The target is the putative protease YdeA from Bacillota.

Target sequence: MKTVVFVLLDEYADWEGAYLSSQFNQLPNWTVKTASVQQEVSSMGGFKTSVDYFISDIPADVELLVLIGGNSWYLESQELTNLVANRLVTGKKVAAICGAVDFLARNGLLNDRKHTGNAVYLWQEYEQYTNTKGFVEQQVVVDSLLVTANGTATLSFTNEVLKLVNAMPDDQVDQTIALHQLGFYTYCEKFGNPYA

Starting minibinder sequence: SRLAAAADRSRAERVEVLMEVMEEEAPSLPPSSRFVVLRQVEKRRAAVAEARRQGPAEYRAALRAEGPILRHLYALFFGPEAWRASRGVVRD

Predicted structure:
Amino acid sequence: MKTVVFVLLDEYADWEGAYLSSQFNQLPNWTVKTASVQQEVSSMGGFKTSVDYFISDIPADVELLVLIGGNSWYLESQELTNLVANRLVTGKKVAAICGAVDFLARNGLLNDRKHTGNAVYLWQEYEQYTNTKGFVEQQVVVDSLLVTANGTATLSFTNEVLKLVNAMPDDQVDQTIALHQLGFYTYCEKFGNPYA
Amino acid sequence: SRLAAAADRSRAERVEVLMEVMEEEAPSLPPSSRFVVLRQVEKRRAAVAEARRQGPAEYRAALRAEGPILRHLYALFFGPEAWRASRGVVRD
């Protein structure tokens, strides 16, 4: 049984994690858990979420840590910084989208890898960010253990994260994302009914 | 600019000026973006006003929380010059 933990801060961007969490939770060998700096958070969409863990309580053996964007990533947390740094140093996977990538940049966690985010100009004042040359203007960037994405890249982010952890065969991931990107009727016209 | 002129004022004044600037500049945006910006400013102003009613500590905390959010929203919709111009909002 593999665990993915979604870090959700107050005012988290529902759409950024919704496809990914729903795909993981439908897989028989995966369990979805949530974490935050407080017990209950409200989403940008107005949903209340009671989380499973405080950051300090996230088990060390979780297969994937996913940082979902939103409005609260001005957060100062050495605990979360250390958790992400330790995961990457020990060969463990991390995915971050939107404002969560701003947090990684501010804490010096992007300096040795390629990455993307909402906009690199947001990071001009971040003394710990030294890798502007590593910023790639793409919807999603994968560099070994780390997936980063801008806030409009939800489906691309889902695609690359599912592939990163080998959640299902890559061609099955591609088909699932194409279905949601094109919609059922357009998908059927091009590729046939995926449920027949 | 109004943001530059406000840089040496209290945090409360700097946050209020940023909200006013965002409202004044919103008509330059496409309609869907304009709506999002104006609703966000309305929500943030209401949160600050509620915190003020609760007390001085709550007010200070709300100003410290809302400033960074407003600055990011301003930059997201108006670009890198807006990010630079709103630096004072997060200054101590």

All structures and outcomes here are computed predictions about the interface, and none has been tested by experiment.

## Candidate 1: W83F

The starting design is the first reference. Its Trp83, in helix 5, rests against the target's Tyr121 and Leu122. Replacing it with phenylalanine is predicted to be tolerated, with no real gain or loss, and the reference stays. Phe83 keeps both partners and reaches the target's Gln124 and Glu125, while binder Pro68 loses contact with target Tyr74. A smaller aromatic ring seems sufficient in this setting.

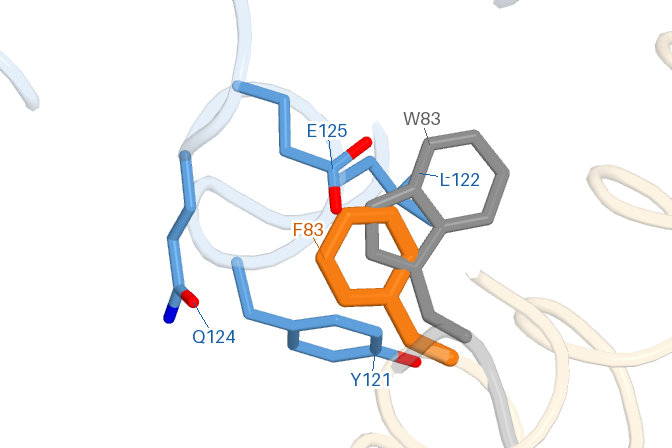
W83F, with the old side chain in gray, the new one in orange, and target residues Tyr121, Leu122, Gln124 and Glu125 in blue. Here and below, any dashes link polar atoms that lie close in one sampled model; the discussion ignores those that don't recur across predictions.

## Candidate 2: Q40N and I69M

Both changes lie near the target's Asn71, which binder Gln40 in helix 3 only grazes and binder Ile69 in helix 4 packs against. The pair is inferior by the score and is dropped. The model cannot place this binder reliably, so there are no new contacts to read, and either change could be responsible.

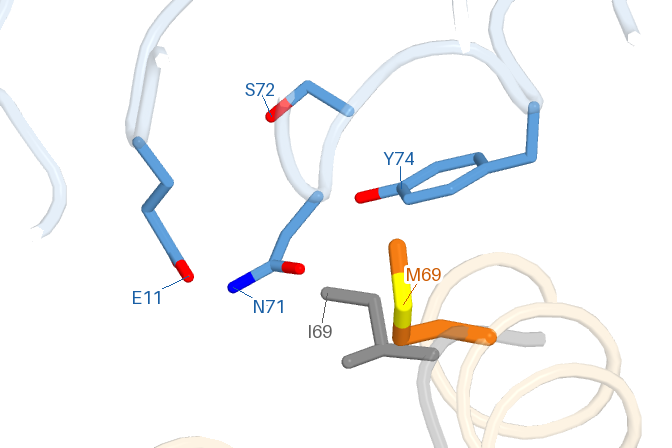
I69M, shown with target residues Glu11, Asn71, Ser72 and Tyr74.

## Candidate 3: I69H

Here the binder's Ile69, which leans on target Asn71, changes alone to histidine. The prediction is that this is severely damaging, and isoleucine stays. No dependable bound arrangement emerges. A flat, polar ring may be a poor substitute for a branched hydrocarbon on this surface.

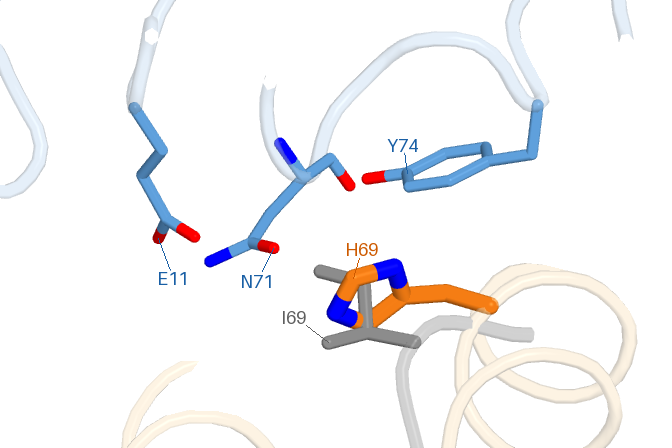
I69H, shown with target residues Glu11, Asn71 and Tyr74.

## Candidate 4: H72Y

His72, in the binder's helix 4, sits against the target's Leu122. Tyrosine in its place is predicted to be advantageous, and this candidate becomes the reference. Tyr72 forms a hydrogen bond with target Asn118, and binder Trp83 gains one to the backbone of target Leu122. The longer side chain probably carries its hydroxyl to a polar partner that histidine cannot reach, while still offering an aromatic face.

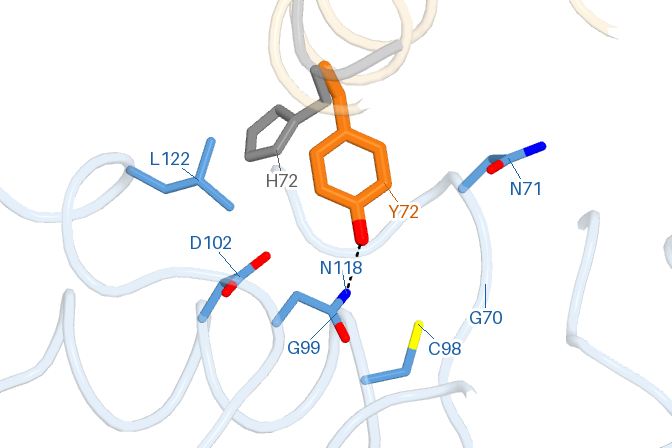
H72Y among target residues including Cys98, Asp102, Asn118 and Leu122.

## Candidate 5: G79Y

Gly79 lies in the binder's loop between helices 4 and 5, just brushing the target's Tyr121. With tyrosine there, the candidate is far inferior by the score and is set aside. Tyr79 makes the same marginal contact, so the contacts do not explain the drop. Glycine allows backbone angles that other residues resist, and the turn may depend on that freedom.

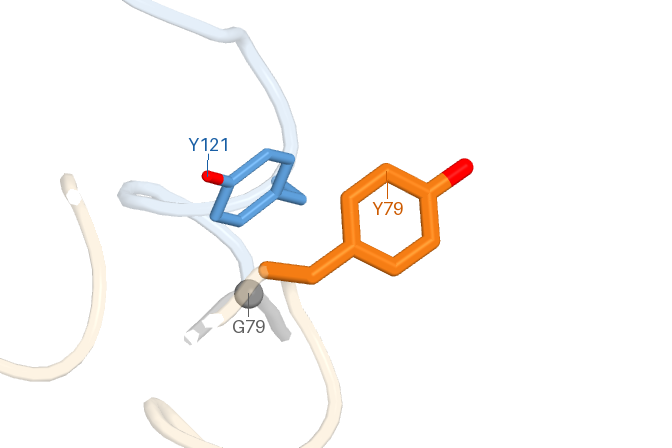
G79Y beside the target's Tyr121.

## Candidate 6: I69Y and W83D

In the reference, binder Ile69 touches the target's Asn71 and Tyr74. Binder Trp83 packs against the target's Leu122 and Glu125 and hydrogen-bonds to both, reaching Leu122 through its backbone. Changing them to tyrosine and aspartate is predicted to be damaging, and neither is kept.

Tyr69 contacts only target Asn71, and Asp83 only target Tyr121. Binder Arg87 gains a hydrogen bond to target Gln124, but binder Arg71 loses its salt bridge with target Glu125. A short acidic side chain near that glutamate is a plausible liability, though the two changes cannot be separated.

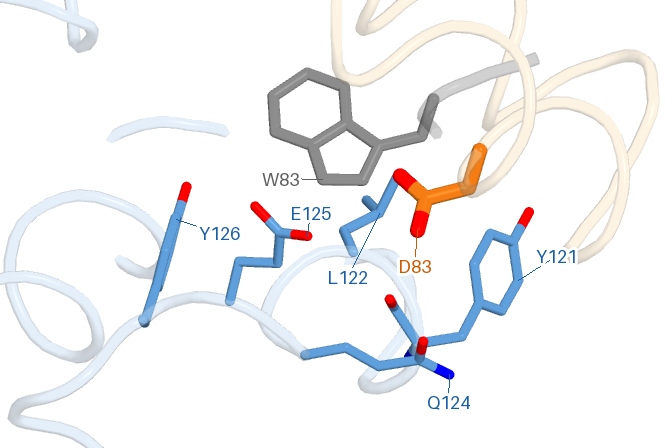
W83D, shown with target residues Tyr121, Leu122, Gln124, Glu125 and Tyr126.

## Candidate 7: R44K and L76V

The binder's Arg44, in helix 3, makes a salt bridge with target Glu11, and its Leu76, in helix 4, lightly touches the target's Asn118, Tyr121 and Leu122. By the score, substituting lysine and valine is greatly inferior, so the reference holds. The binder has no reliable placement. Lysine has a shorter reach than arginine and valine suits helices less well than leucine, so either change might contribute.

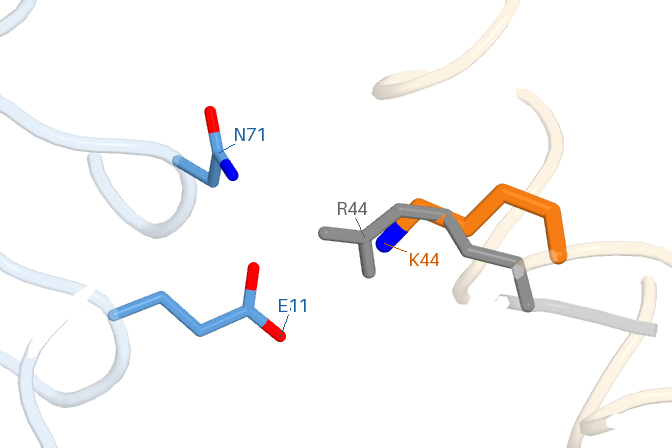
R44K, shown with target residues Glu11 and Asn71.

## Candidate 8: D8G

Asp8 is in a loop near the binder's N-terminus and has no consistent partner on the target. Glycine is predicted to be tolerated, leaving the design about level with the reference, and it is not carried forward. Gly8 likewise makes no lasting contact, which probably explains why removing the charge matters so little.

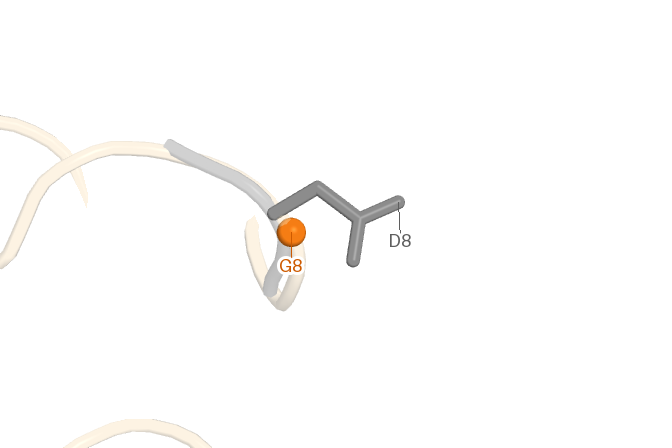
D8G, with no target residue near enough to be drawn.

## Candidate 9: P80I

Pro80, at the start of the binder's helix 5, lies against the target's Tyr121. An isoleucine here is inferior by the score, and proline is retained. Ile80 touches both Tyr121 and Gln124 of the target, yet binder Trp83 loses its hydrogen bond to the backbone of target Leu122. The rigid proline may set the helix in a position that serves Trp83, a role that extra packing does not replace.

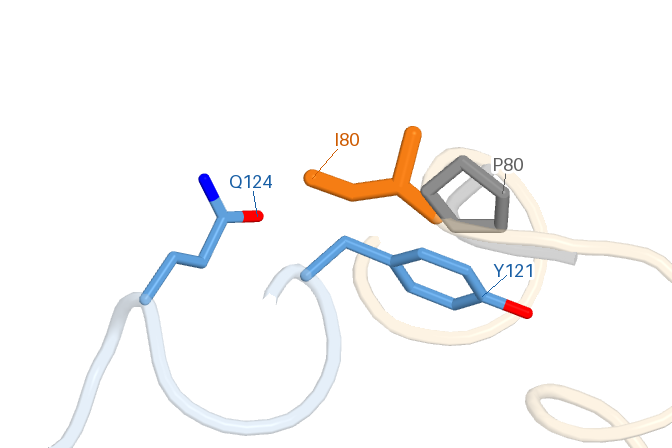
P80I beside target residues Tyr121 and Gln124.

## Candidate 10: Y72W

This change puts tryptophan in place of the binder's Tyr72, which hydrogen-bonds to target Asn118. It is predicted to be damaging, so tyrosine remains. Trp72 packs against target Cys98 and hydrogen-bonds to target Asp102, and binder Leu76 now packs against target Asn118. The hydrogen bond to Asn118 is gone, however, suggesting that tyrosine's shape and hydroxyl fit this polar patch better than a larger ring system.

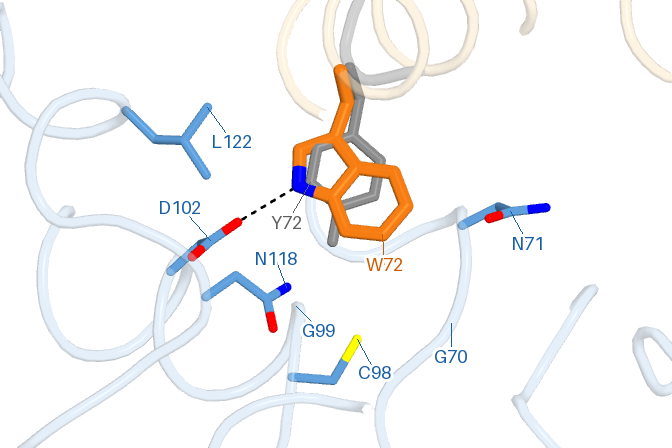
Y72W among target residues including Cys98, Asp102, Asn118 and Leu122.

## Candidate 11: W83R

Arginine replaces the binder's Trp83, which packs and hydrogen-bonds with the target's Leu122 and Glu125. The result is far inferior by the score and is discarded. No trustworthy complex is obtained. Arginine could in principle pair with the glutamate, but its flexible chain probably cannot supply the broad, rigid surface of an aromatic ring.

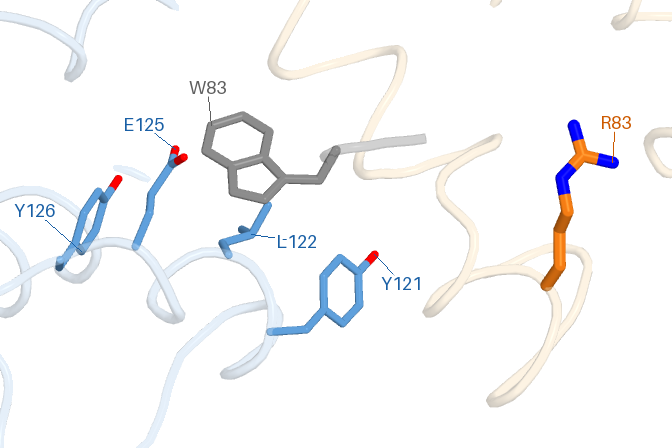
W83R laid onto the reference's pose, with target residues Tyr121, Leu122, Glu125 and Tyr126.

## Candidate 12: G79W

The binder's loop residue Gly79, in faint contact with target Tyr121, now becomes tryptophan. This is predicted to be highly damaging, and glycine stays. Trp79 packs against that tyrosine and binder Leu76 gains a backbone hydrogen bond to it, but the binder shifts on the target. The binder's Arg71 loses its salt bridge to target Glu125, its Ala75 the backbone hydrogen bond to target Tyr121, and its Trp83 the bond to the backbone of target Leu122. Together with G79Y, this suggests that the turn accommodates large rings poorly.

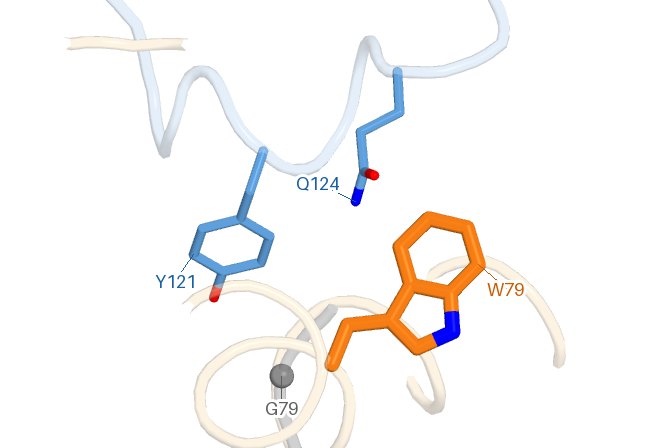
G79W beside target residues Tyr121 and Gln124.

## Candidate 13: W83F

The change from candidate 1 returns on a reference carrying Tyr72, where binder Trp83 both packs and hydrogen-bonds with the target's Leu122 and Glu125. This time phenylalanine is inferior by the score, and it is not adopted. Phe83 keeps the packing but has no ring NH to donate a hydrogen bond. Trp83 makes no such bonds in the starting design, which likely explains why the same change costs more here.

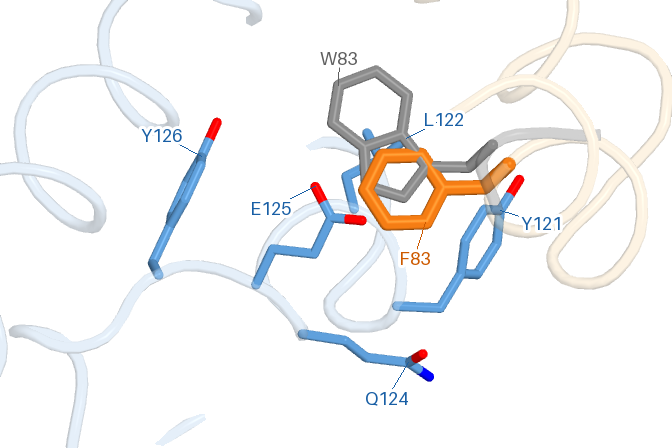
W83F, shown with target residues Tyr121, Leu122, Gln124, Glu125 and Tyr126.

## Candidate 14: I69T and R87H

Threonine replaces binder Ile69, which lies against the target's Asn71 and Tyr74, and histidine replaces binder Arg87, which forms a salt bridge from helix 5 to target Glu125. Together they are predicted to be very damaging, and both are dropped. The model settles on no convincing placement. Reduced nonpolar surface at 69 and a shorter, mostly neutral side chain at 87 are both possible causes.

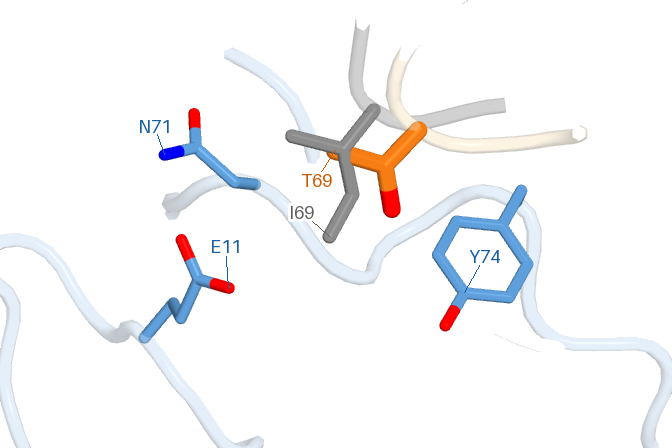
I69T, shown with target residues Glu11, Asn71 and Tyr74.

## Candidate 15: A65R

Ala65, in the binder's helix 4, scarcely reaches the target's Tyr74. With arginine there, the candidate is far superior by the score and becomes the reference, now carrying H72Y and A65R. Arg65 packs against that tyrosine. Its length probably closes a gap that alanine leaves open, and its flat, positively charged end may interact favorably with the aromatic ring.

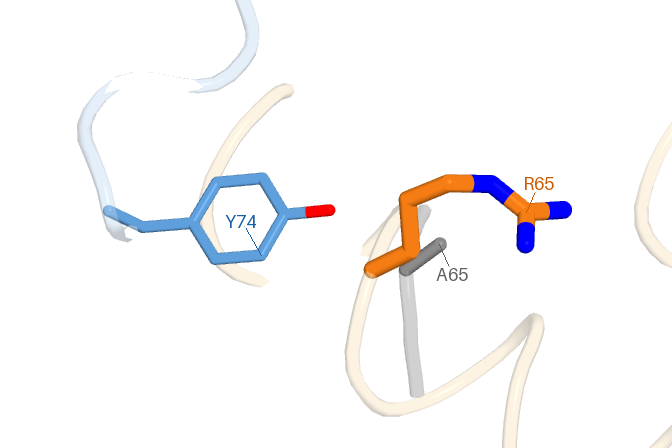
A65R beside the target's Tyr74.

## Candidate 16: R65L and V90F

The binder's Arg65, resting on target Tyr74, becomes leucine, while its Val90, in helix 5 and without a steady target partner, becomes phenylalanine. The combination is predicted to be strongly damaging, and the reference is unchanged. Leu65 still packs against the tyrosine, Phe90 finds no regular partner, and binder Trp83 loses its bond to the backbone of target Leu122. Arginine may offer something beyond simple packing, but an indirect effect of Phe90 cannot be excluded.

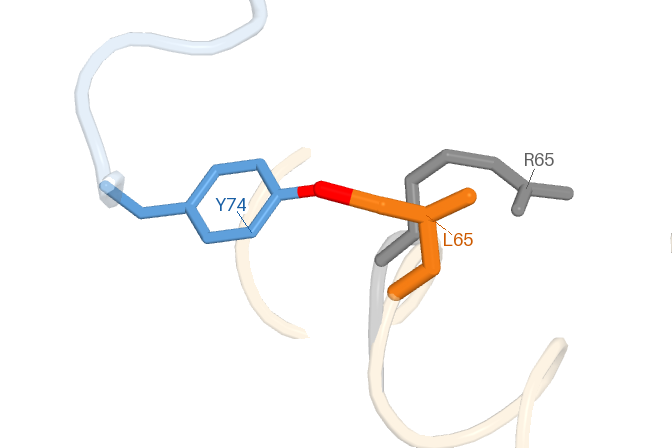
R65L beside the target's Tyr74.

## Candidate 17: A75S

Ala75, late in the binder's helix 4, hydrogen-bonds through its backbone to target Tyr121. Serine, which adds a hydroxyl, proves much inferior by the score and is not kept. The backbone bond survives, but binder Tyr72 loses contacts it has in the current reference: a hydrogen bond to target Asp102 and packing against the target's Asp102 and Leu122. Extra bulk or polarity at 75 may disturb how the helix sits, with the cost appearing a turn away.

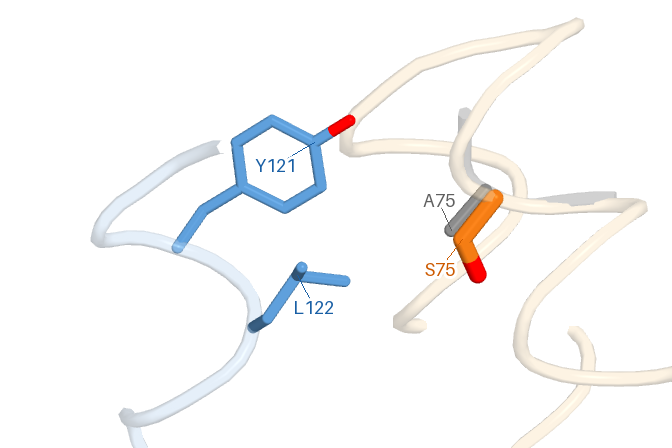
A75S beside target residues Tyr121 and Leu122.

## Candidate 18: L73H and A75G

Both changes fall in the binder's helix 4, where Leu73 has no persistent target contact and Ala75 makes its backbone hydrogen bond to target Tyr121. The pair is predicted to be advantageous, and both are carried forward.

His73 grazes target Asn71, and Gly75 keeps the backbone bond. Binder Leu76 adds its own backbone hydrogen bond to target Tyr121, and binder Lys43 regains a salt bridge with target Glu11 that is also present in the starting design. Removing the methyl group may let the helix end sit closer, but neither change is tested alone, so the credit belongs to the pair.

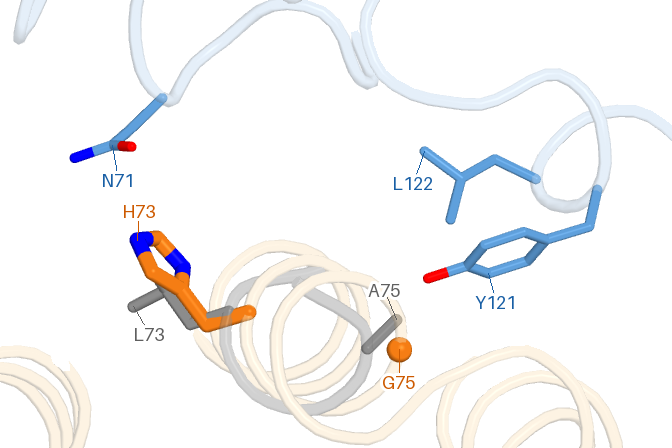
A75G and L73H, shown with target residues Asn71, Tyr121 and Leu122.

## What the predictions favor

The best design overall is candidate 18, which carries A65R, H72Y, L73H and A75G. It is far superior to the start by the score, and its interface is predicted with confidence.

Final sequence: SRLAAAADRSRAERVEVLMEVMEEEAPSLPPSSRFVVLRQVEKRRAAVAEARRQGPAEYRAALRREGPILRYHYGLFFGPEAWRASRGVVRD

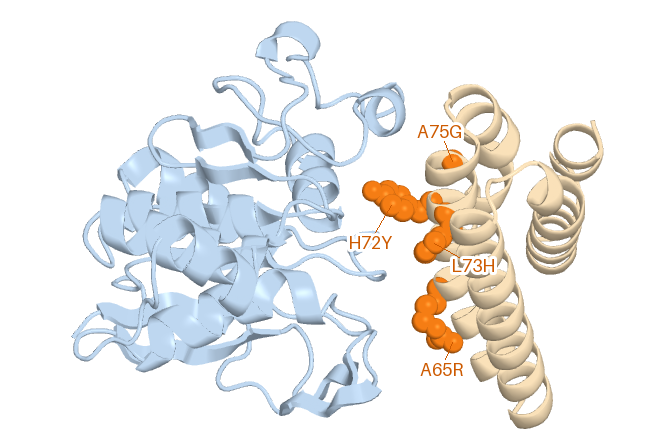
The whole final complex, with the target in pale blue, the binder in pale orange, and side chains that differ from the start as orange spheres.

Against YdeA, the predictions favor an interface centered on the binder's helix 4. Arginine at 65 joins Pro68 and a branched, nonpolar Ile69 in packing against target Tyr74, with Ile69 also meeting target Asn71. Position 72 does best with tyrosine, which lies against target Leu122 and hydrogen-bonds to the target's Asp102 and Asn118. Positions 75 and 76 offer their backbone to target Tyr121, and 75 is favored as alanine or, together with His73, as glycine.

Beyond that helix, the favored binder keeps Gly79 in the turn, Pro80 against target Tyr121, and tryptophan at 83 for both aromatic packing and a hydrogen bond to the backbone of target Leu122. Positive side chains meet the target's acidic ones: binder Lys43 and Arg44 pair with target Glu11, while binder Arg71 pairs with target Glu125 and Arg87 rests against it.

The predictions argue against large rings at binder position 79, histidine at 69, tryptophan at 72, serine at 75, isoleucine at 80, and replacing Trp83 once it makes its hydrogen bonds. Changes to Arg44, Leu76 and Arg87 deserve caution, although they appear only in pairs. A new contact is best judged by what happens to the rest of the interface, since several candidates gain one locally and still rank lower.